Side-chain swaps in a minibinder against MopA

Our target is the molybdenum-pterin-binding protein MopA, from Pseudomonadota.

Here is its sequence: MAMPRSTPPTAPRRAIRPRVYLEPDASVGPGKIDLLRRIDATRSISAAARSMGMSYKRAWQLVDALNRDIGAPVVATATGGRGGGGASLTERGRALVDRYAALEDRLNAAAAPELASLQALVRRTR

And here is the 64-residue minibinder we start from: METVFSVVSSLFKENEFIDDFLERNADKFDEMMDKIINSAESLEELRARLEEYAEQVRKAMEAQ

This is the structural model for those sequences.
């Protein structure tokens, strides 16, 4: 089934979308952050996965890994059907998303000259 | 420590045939998983209902 492409996603593509390694063992990159954003928007892990074209299995495994790696829940569900569709970001999960976005923004702004320099190396013939 | 996420992740690890079911039945599977997760009142109930559903999927695939 096709993604809902009629939805106008206006978020700009960022030239720098970092993978961030945090002690002791967490790895947080743009894919995991995008999943968290979609969970926040849909309040459902399965709906988030569908909206991203990600398999249901992968989405659940990624959330499980994130909760383990961070050492505290970043996504919580309400068994008993009272958490608005079954999933939500915790306070820690929202902080993770917000702080990653701020980091991404600052890196792109600070590195604009270096990005332009790298862009100058790109050949358009591939 | 078990969570909803680890219980669901175990379902996939213990029932690899679900990958094949998902190829043609992803929407149905997704809908049922949402219903089970949203209605279960404990991790023990969640595990039991997920195992029951996995068995139903297994039987449906064997009937093909």
């Amino acid at each position: 089934m096709a993604m809902p492409r009629s939805t106008p996603p206006t978020a700009p593509r960022r030239a720098i979308r970092p993978r961030v390694y945090l002690e002791p063992d967490a790895s947080v990159g743009p894919g995991k952050i995008d999943l968290l954003r979609r969970i926040d928007a849909t309040r459902s892990i399965s709906a988030a996965a569908r909206s991203m074209g990600m398999s249901y299995k992968r989405a659940w495994q990624l959330v499980d890994a994130l909760n383990r790696d961070i050492g505290a829940p970043v996504v919580a569900t309400a068994t008993g059907g009272r958490g608005g569709g079954g999933a939500s970001l915790t306070e820690r999960g929202r902080a993770l998303v917000d702080r990653y976005a701020a980091l991404e923004d600052r890196l792109n702004a600070a590195a604009a000259p270096e990005l332009a320099s790298l862009q100058a190396l790109v050949r358009r013939t591939r | 420590m078990e969570t909803v996420f680890s219980v669901v992740s175990s379902l996939f690890k213990e029932n690899e045939f679900i990958d094949d079911f998902l190829e043609r039945n992803a929407d149905k599977f997704d809908e049922m998983m949402d219903k089970i997760i949203n209605s279960a009142e404990s991790l023990e109930e969640l595990r039991a209902r997920l195992e029951e559903y996995a068995e139903q999927v297994r039987k449906a695939m064997e009937a093909q």

Every structure and binding change I describe is a computer's prediction, and none has been measured.

Trial 1 makes four swaps in the starting design, our first reference. Given D30V, N38A, E41K and M61L, the variant is expected to far surpass it in binding MopA. The start could not be placed reliably on the target, but this variant can. In the binder's second helix, V30 rests against target Y56, and the backbone of A38 hydrogen-bonds to that of target G81. K41, in the following loop, lies against target G80, while L61, in the third helix, has no lasting contact. Trading a charge for a nonpolar group beside a tyrosine may help, though we can't credit any one swap. All four go into the new reference.

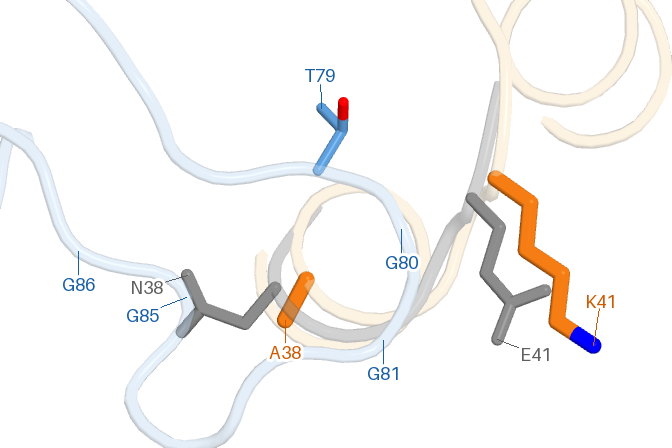
N38A and E41K near target T79, G80 and G81, with old side chains in gray, new ones in orange and target residues in blue. In every panel, a dashed line is a polar contact in that particular model; the text counts only contacts that most of the models share.

In trial 2, F5Y, S9T, D19S and M33F, when placed in the reference, shift predicted binding very unfavorably. In the first helix, Y5 keeps the contacts of F5 with target I45, W60, V63, D64, V75 and T77, adding a hydrogen bond to the V75 backbone, while T9 loses serine's hydrogen bond to target D64. In the second helix, S19 gives up a salt bridge with target K57, and residue 33 moves from target Y56 to W60. Any of these could contribute, and we keep none.

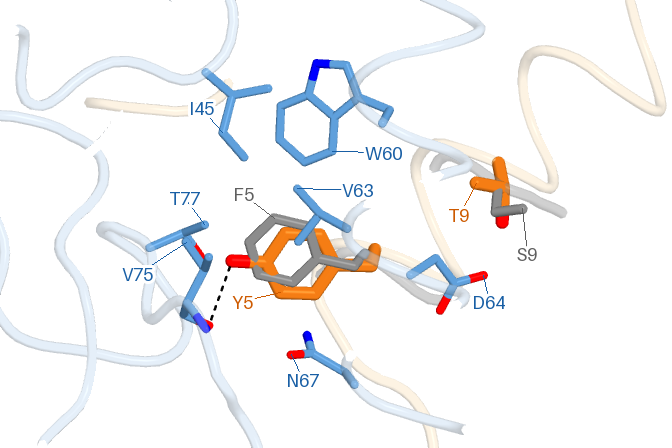
F5Y and S9T with target I45, W60, V63, D64 and V75.

Here's what F5Y alone does to this binder in trial 3: it sharply lowers predicted affinity. The ring keeps most of its neighbors but loses target T77, and this time makes no hydrogen bond to target V75. My reading is that this largely nonpolar site has little room for an added hydroxyl, which is also costly to bury. The reference stands.

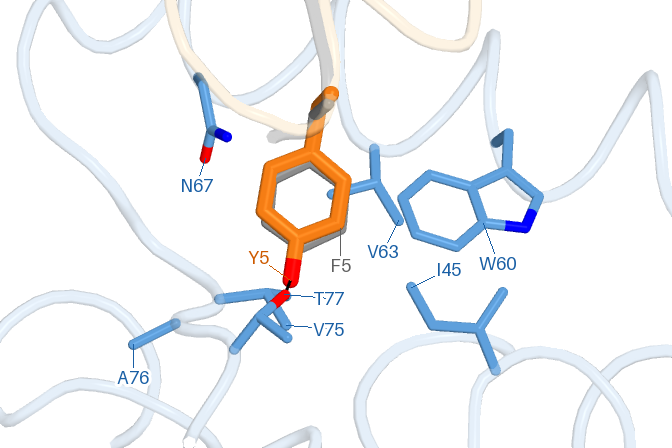
F5Y among target I45, W60, V63, V75 and T77.

Trial 4, V8L and S9N: computed binding deteriorates versus the reference. Both first-helix positions keep their roles, with L8 against target W60 and N9 hydrogen-bonded to target D64. Binder I37 even gains a backbone hydrogen bond with target G80. The contacts don't explain the loss, and we drop the pair.

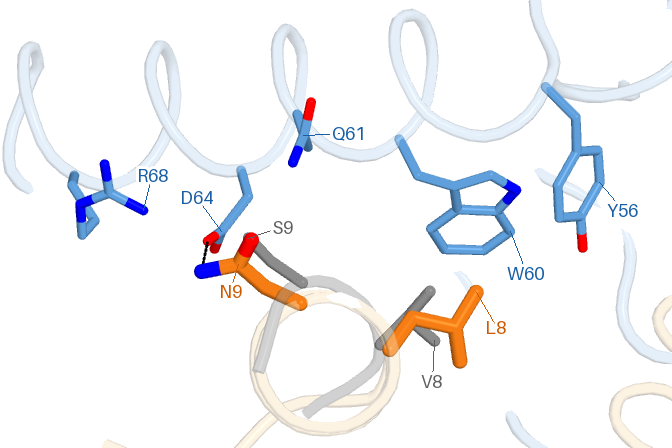
V8L and S9N beside target W60, Q61 and D64.

Given V30E, the variant in trial 5 is expected to roughly equal the reference in binding. Like valine, the glutamate leans on target Y56, and it adds a salt bridge with target R50. That bridge may only repay the cost of taking water away from the two charges. We stay with V30.

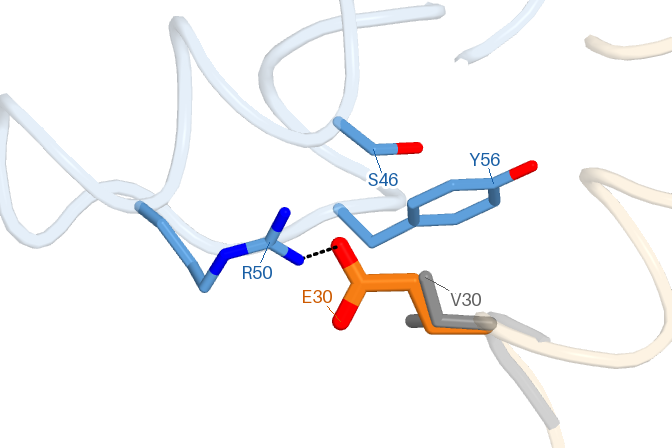
V30E with target S46, R50 and Y56.

In trial 6, placing V8L and F29V in the reference shifts modelled binding strongly for the worse. L8 still meets target W60, and binder D19 now lies against target K57, but V29, in the second helix, no longer reaches target Y56 as phenylalanine did. The lost aromatic contact is a plausible cause, although V8L may share the blame. Neither is kept.

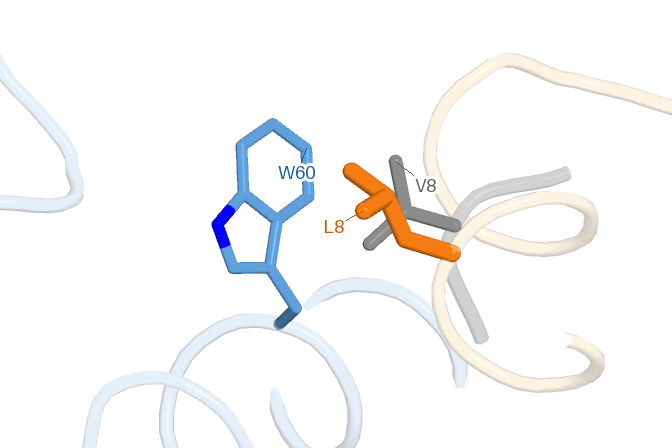
V8L next to target W60.

Here's what A38P and K41N do in trial 7: they raise predicted affinity. At the end of the second helix, A38 had a backbone hydrogen bond with target G81, and the P38 backbone bonds with both G80 and G81. N41 only grazes G80, where lysine lay against it. Proline may hold the binder's backbone in a shape that suits this glycine-rich target loop, but the swaps aren't separated. Both enter the new reference.

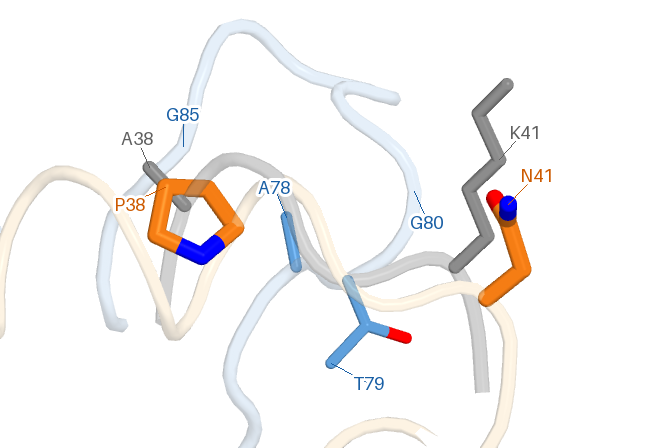
A38P and K41N by target A78, T79, G80 and G85.

Trial 8, F5Y, L22F, V30I and I37T: predicted binding deteriorates badly versus the reference. Beforehand, F5 sat among target I45, W60 and V63, and along the second helix L22 brushed target K57, V30 met Y56 and I37 met W60. The variant has no reliable placement, so we have no new contacts to read. F5Y was damaging alone and may be again. We keep the reference.

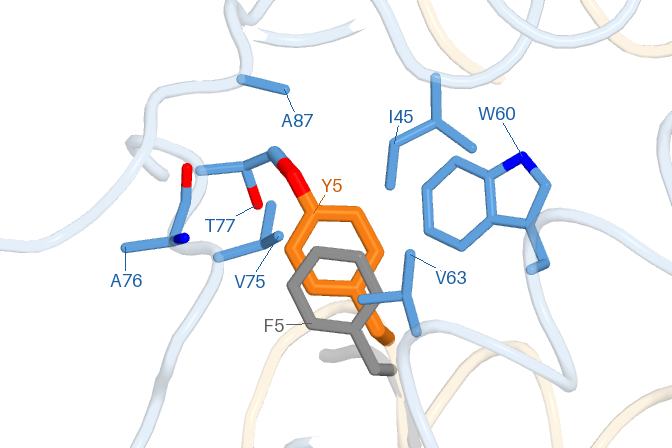
F5Y with target I45, W60, V63 and V75.

Given L11F, V30D, P38D and N41K, the trial 9 variant is expected to bind far less well than the reference. First-helix residue 11 has no stable contact either way, D30 stays against target Y56, and residue 41 skims target T79 instead of G80. D38 touches target G84 but loses the backbone bonds to G80 and G81. Binder D34 gains a hydrogen bond to target Y56, yet binder F29 leaves that ring, and binder M1 leaves target N67 and A72. These scattered losses may add up, and nothing carries forward.

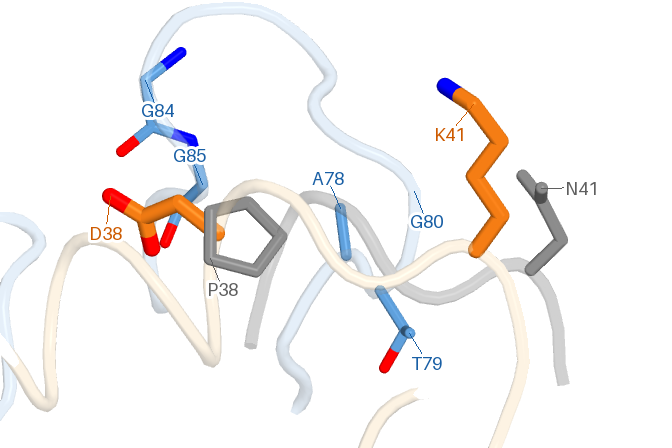
P38D and N41K near target T79, G80 and G84.

In trial 10, F12V, when placed in the reference, shifts computed binding very unfavorably. F12 reaches from the first helix to target Y56 and K57, and with valine there the binder can no longer be positioned with confidence. I infer that the ring is an anchor, covering the tyrosine and the lysine's hydrocarbon stem in a way a short, branched side chain cannot. F12 stays.

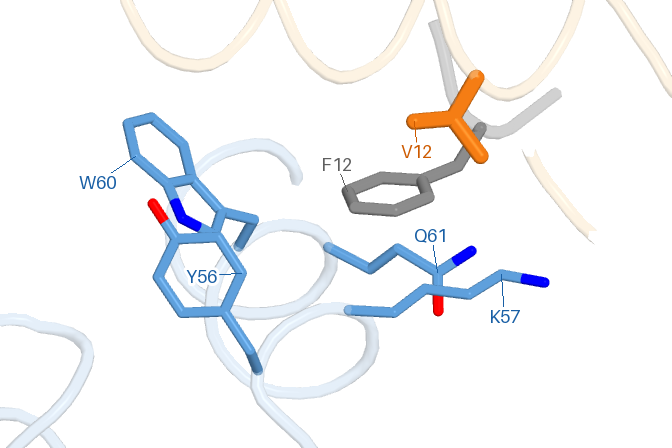
F12V with target Y56, K57, W60 and Q61.

Here's what F5I, V8Y, F12Q and M33L do in trial 11: they greatly lower predicted affinity. In the reference, F5 and V8 both contact target W60, while F12 and M33 both contact target Y56. The variant yields no trustworthy arrangement to compare. Losing the F12 ring again is a likely contributor, though the other swaps may matter too. We discard the set.

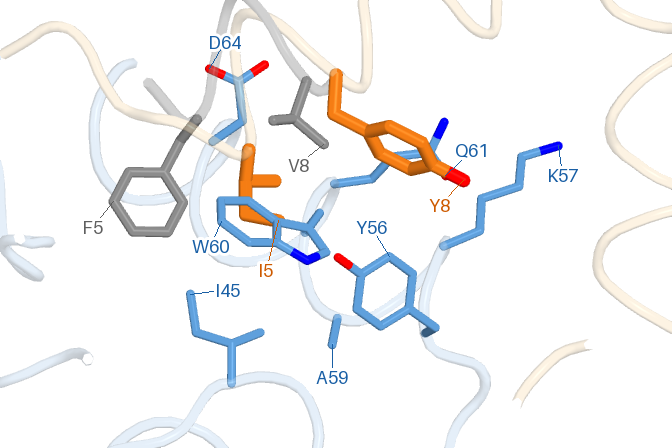
F5I and V8Y, with the variant overlaid on the earlier design's pose, near target I45, Y56, W60 and D64.

Trial 12, M1E and P38D: modelled binding deteriorates versus the reference. M1, at the binder's N-terminal tip, lies against target N67, A72 and P73, and glutamate holds none of them. D38 exchanges proline's backbone bonds for a glancing touch on target G85, and binder A40 loses its backbone bond with target G80. Either site could account for the decline, so M1 and P38 remain.

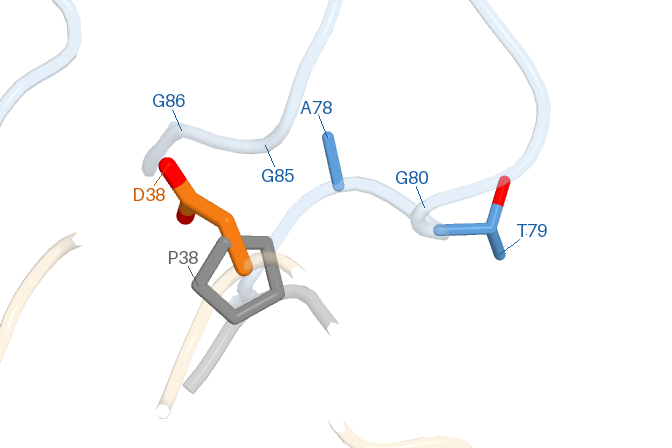
P38D beside target T79, G80 and G85.

Given F5Y, K13M, M33F and D34E, the trial 13 variant is expected to fall short of the reference in binding. Residues 5 and 33 keep their partners. In the first helix, M13 removes a positive charge near target R68 and lightly touches Q61. In the second, E34 loses aspartate's hydrogen bond to target S46. Binder V4 and F12 gain contacts with target T77 and W60, respectively. The tyrosine and the lost bond may outweigh those gains, and the reference is unchanged.

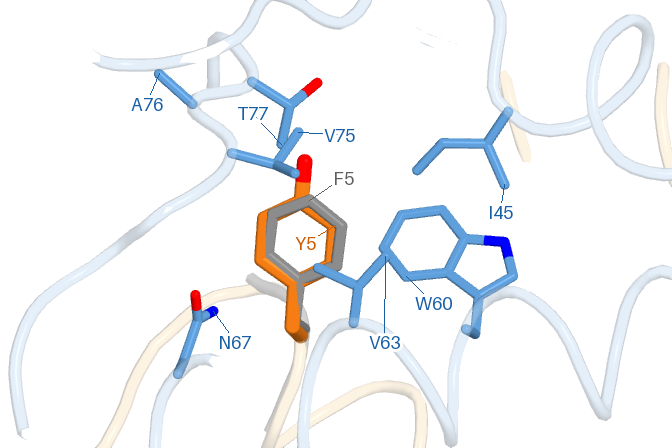
F5Y amid target I45, W60, V63 and T77.

In trial 14, F5A, when placed in the reference, shifts predicted binding favorably. Alanine keeps target W60, V63 and D64 but gives up I45, V75 and T77, while binder V4 picks up T77. So a smaller footprint can be the better one. Perhaps the ring was crowded and alanine, a good helix former, lets the first helix settle more comfortably, which would also fit the result for tyrosine. This is our new reference.

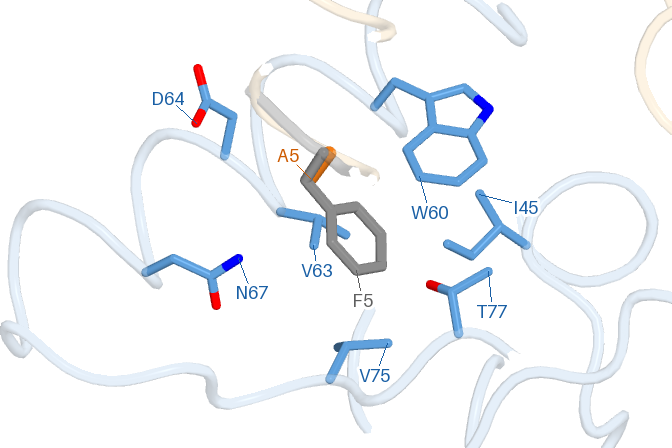
F5A with target I45, W60, V63, D64 and T77.

Here's what V4A, D34K, I37Q and A40K do in trial 15: they lower computed affinity steeply. In the first helix, A4 hardly reaches valine's partners, target W60 and T77. K34 loses the hydrogen bond to target S46, Q37 leaves W60, and loop residue K40 loses the backbone bond to G80. The whole binder shifts, taking its F12 and M33 off target Y56 and breaking the bond from P38 to target G81. New contacts with target S55, K57 and W60 apparently don't compensate. We keep none of these swaps.

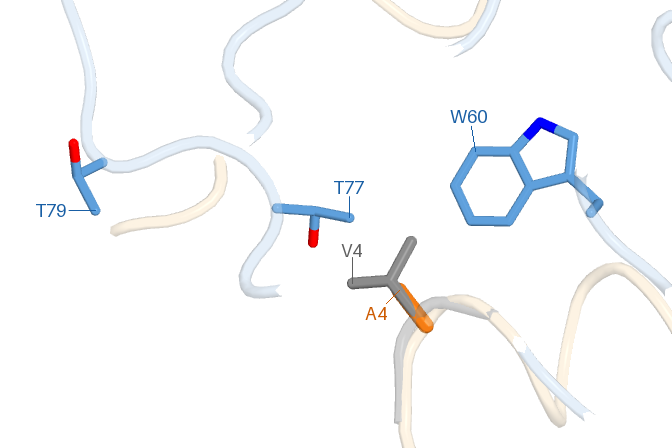
V4A near target W60, T77 and T79.

Trial 16, S9D: predicted binding deteriorates versus the reference. Serine hydrogen-bonds to target D64. Aspartate still touches that residue, but replaces the bond with a pairing of negative charges, so repulsion is the natural inference. We retain S9.

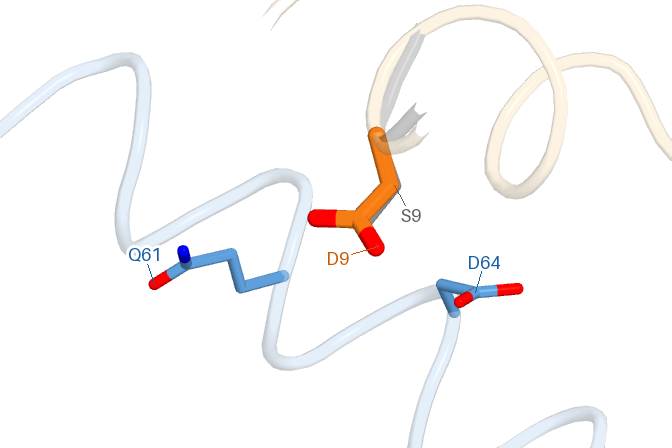
S9D beside target Q61 and D64.

Given M33Q, the trial 17 variant is expected to fall far short of the reference in binding. Methionine lies against target Y56, whereas glutamine hydrogen-bonds to target S44 and S46. Meanwhile binder F12 slips from target Y56 to W60, binder S9 loses its hydrogen bond to target D64, and binder D19 loses its salt bridge with target K57. The new polar bonds seem to come at the expense of the wider fit, and M33 stays.

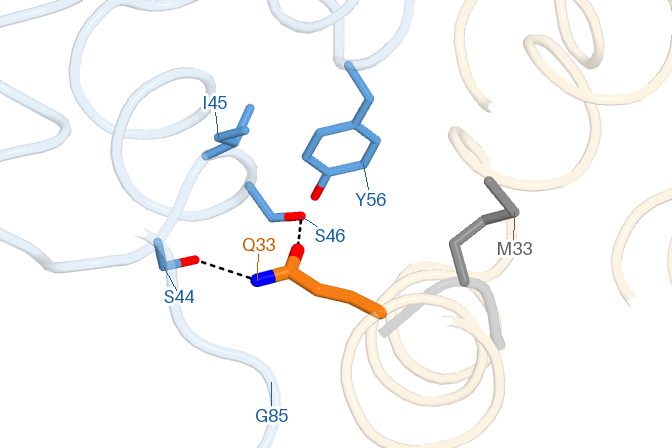
M33Q with target S44, S46 and Y56.

In trial 18, putting V4A, A5G, F12L and F29M into the reference shifts modelled binding far in the unfavorable direction. V4 and A5 had met target W60, and F12 and F29 had met target Y56, but now there is no dependable binding geometry. Trimming side chains at both aromatics may remove too much, and glycine may loosen the helix. We can't separate these effects, and the reference holds.

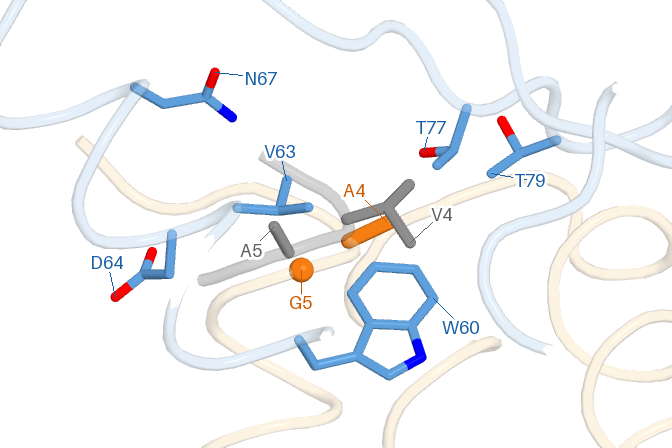
V4A and A5G by target W60, V63, D64 and T77.

Here's what S9T and P38L do in trial 19: they leave predicted affinity about unchanged. T9 touches target D64 without serine's hydrogen bond. L38 trades proline's backbone bond to target G81 and contact with G85 for faint contacts along target A78 to G81 and G86. The contacts don't explain why this costs so little, but those bonds appear dispensable here. We keep the reference.

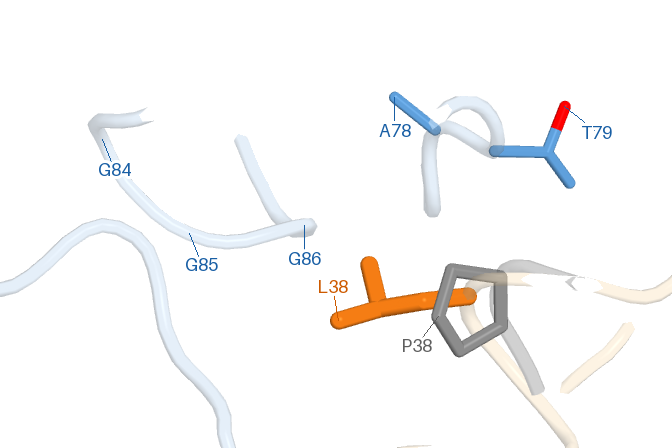
P38L near target A78, T79, G85 and G86.

The best design overall is therefore the one from trial 14. It carries F5A, D30V, N38P, E41N and M61L, and is predicted to bind far better than the start, with a confidently modelled interface.

Here is its sequence: METVASVVSSLFKENEFIDDFLERNADKFVEMMDKIIPSANSLEELRARLEEYAEQVRKALEAQ

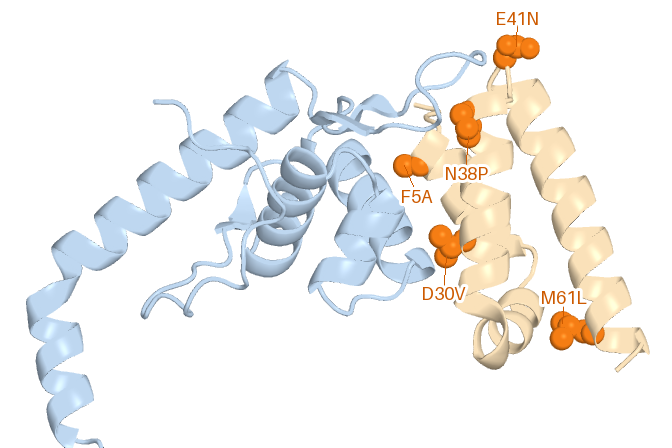
The whole final complex, with MopA in pale blue, the binder in pale orange and side chains that differ from the start as orange spheres.

So what does MopA want from a binder? The predictions favor nonpolar cover for its Y56 and W60. Binder F12, F29, V30 and M33 gather around Y56, with the clearest evidence for the ring at 12 and methionine at 33, while position 30 also accepts glutamate. Binder V4, A5, V8 and I37 cover W60, and at position 5 alanine is preferred to phenylalanine, which is much preferred to tyrosine.

Around that core, the favored design pairs binder S9 with target D64, binder D19 with target K57 and binder D34 with target S46, and rests its M1 by target P73. Binder P38 and A40 meet the target's glycine-rich loop backbone to backbone, although leucine at 38 is tolerated together with threonine at 9.

The predictions argue against aspartate at 9, valine at 12 and glutamine at 33 and, less certainly because other swaps came along, against aspartate at 38 or losing the ring at 29. They also suggest that an extra hydrogen bond is a poor trade if it disturbs the fit around the target's two aromatic rings.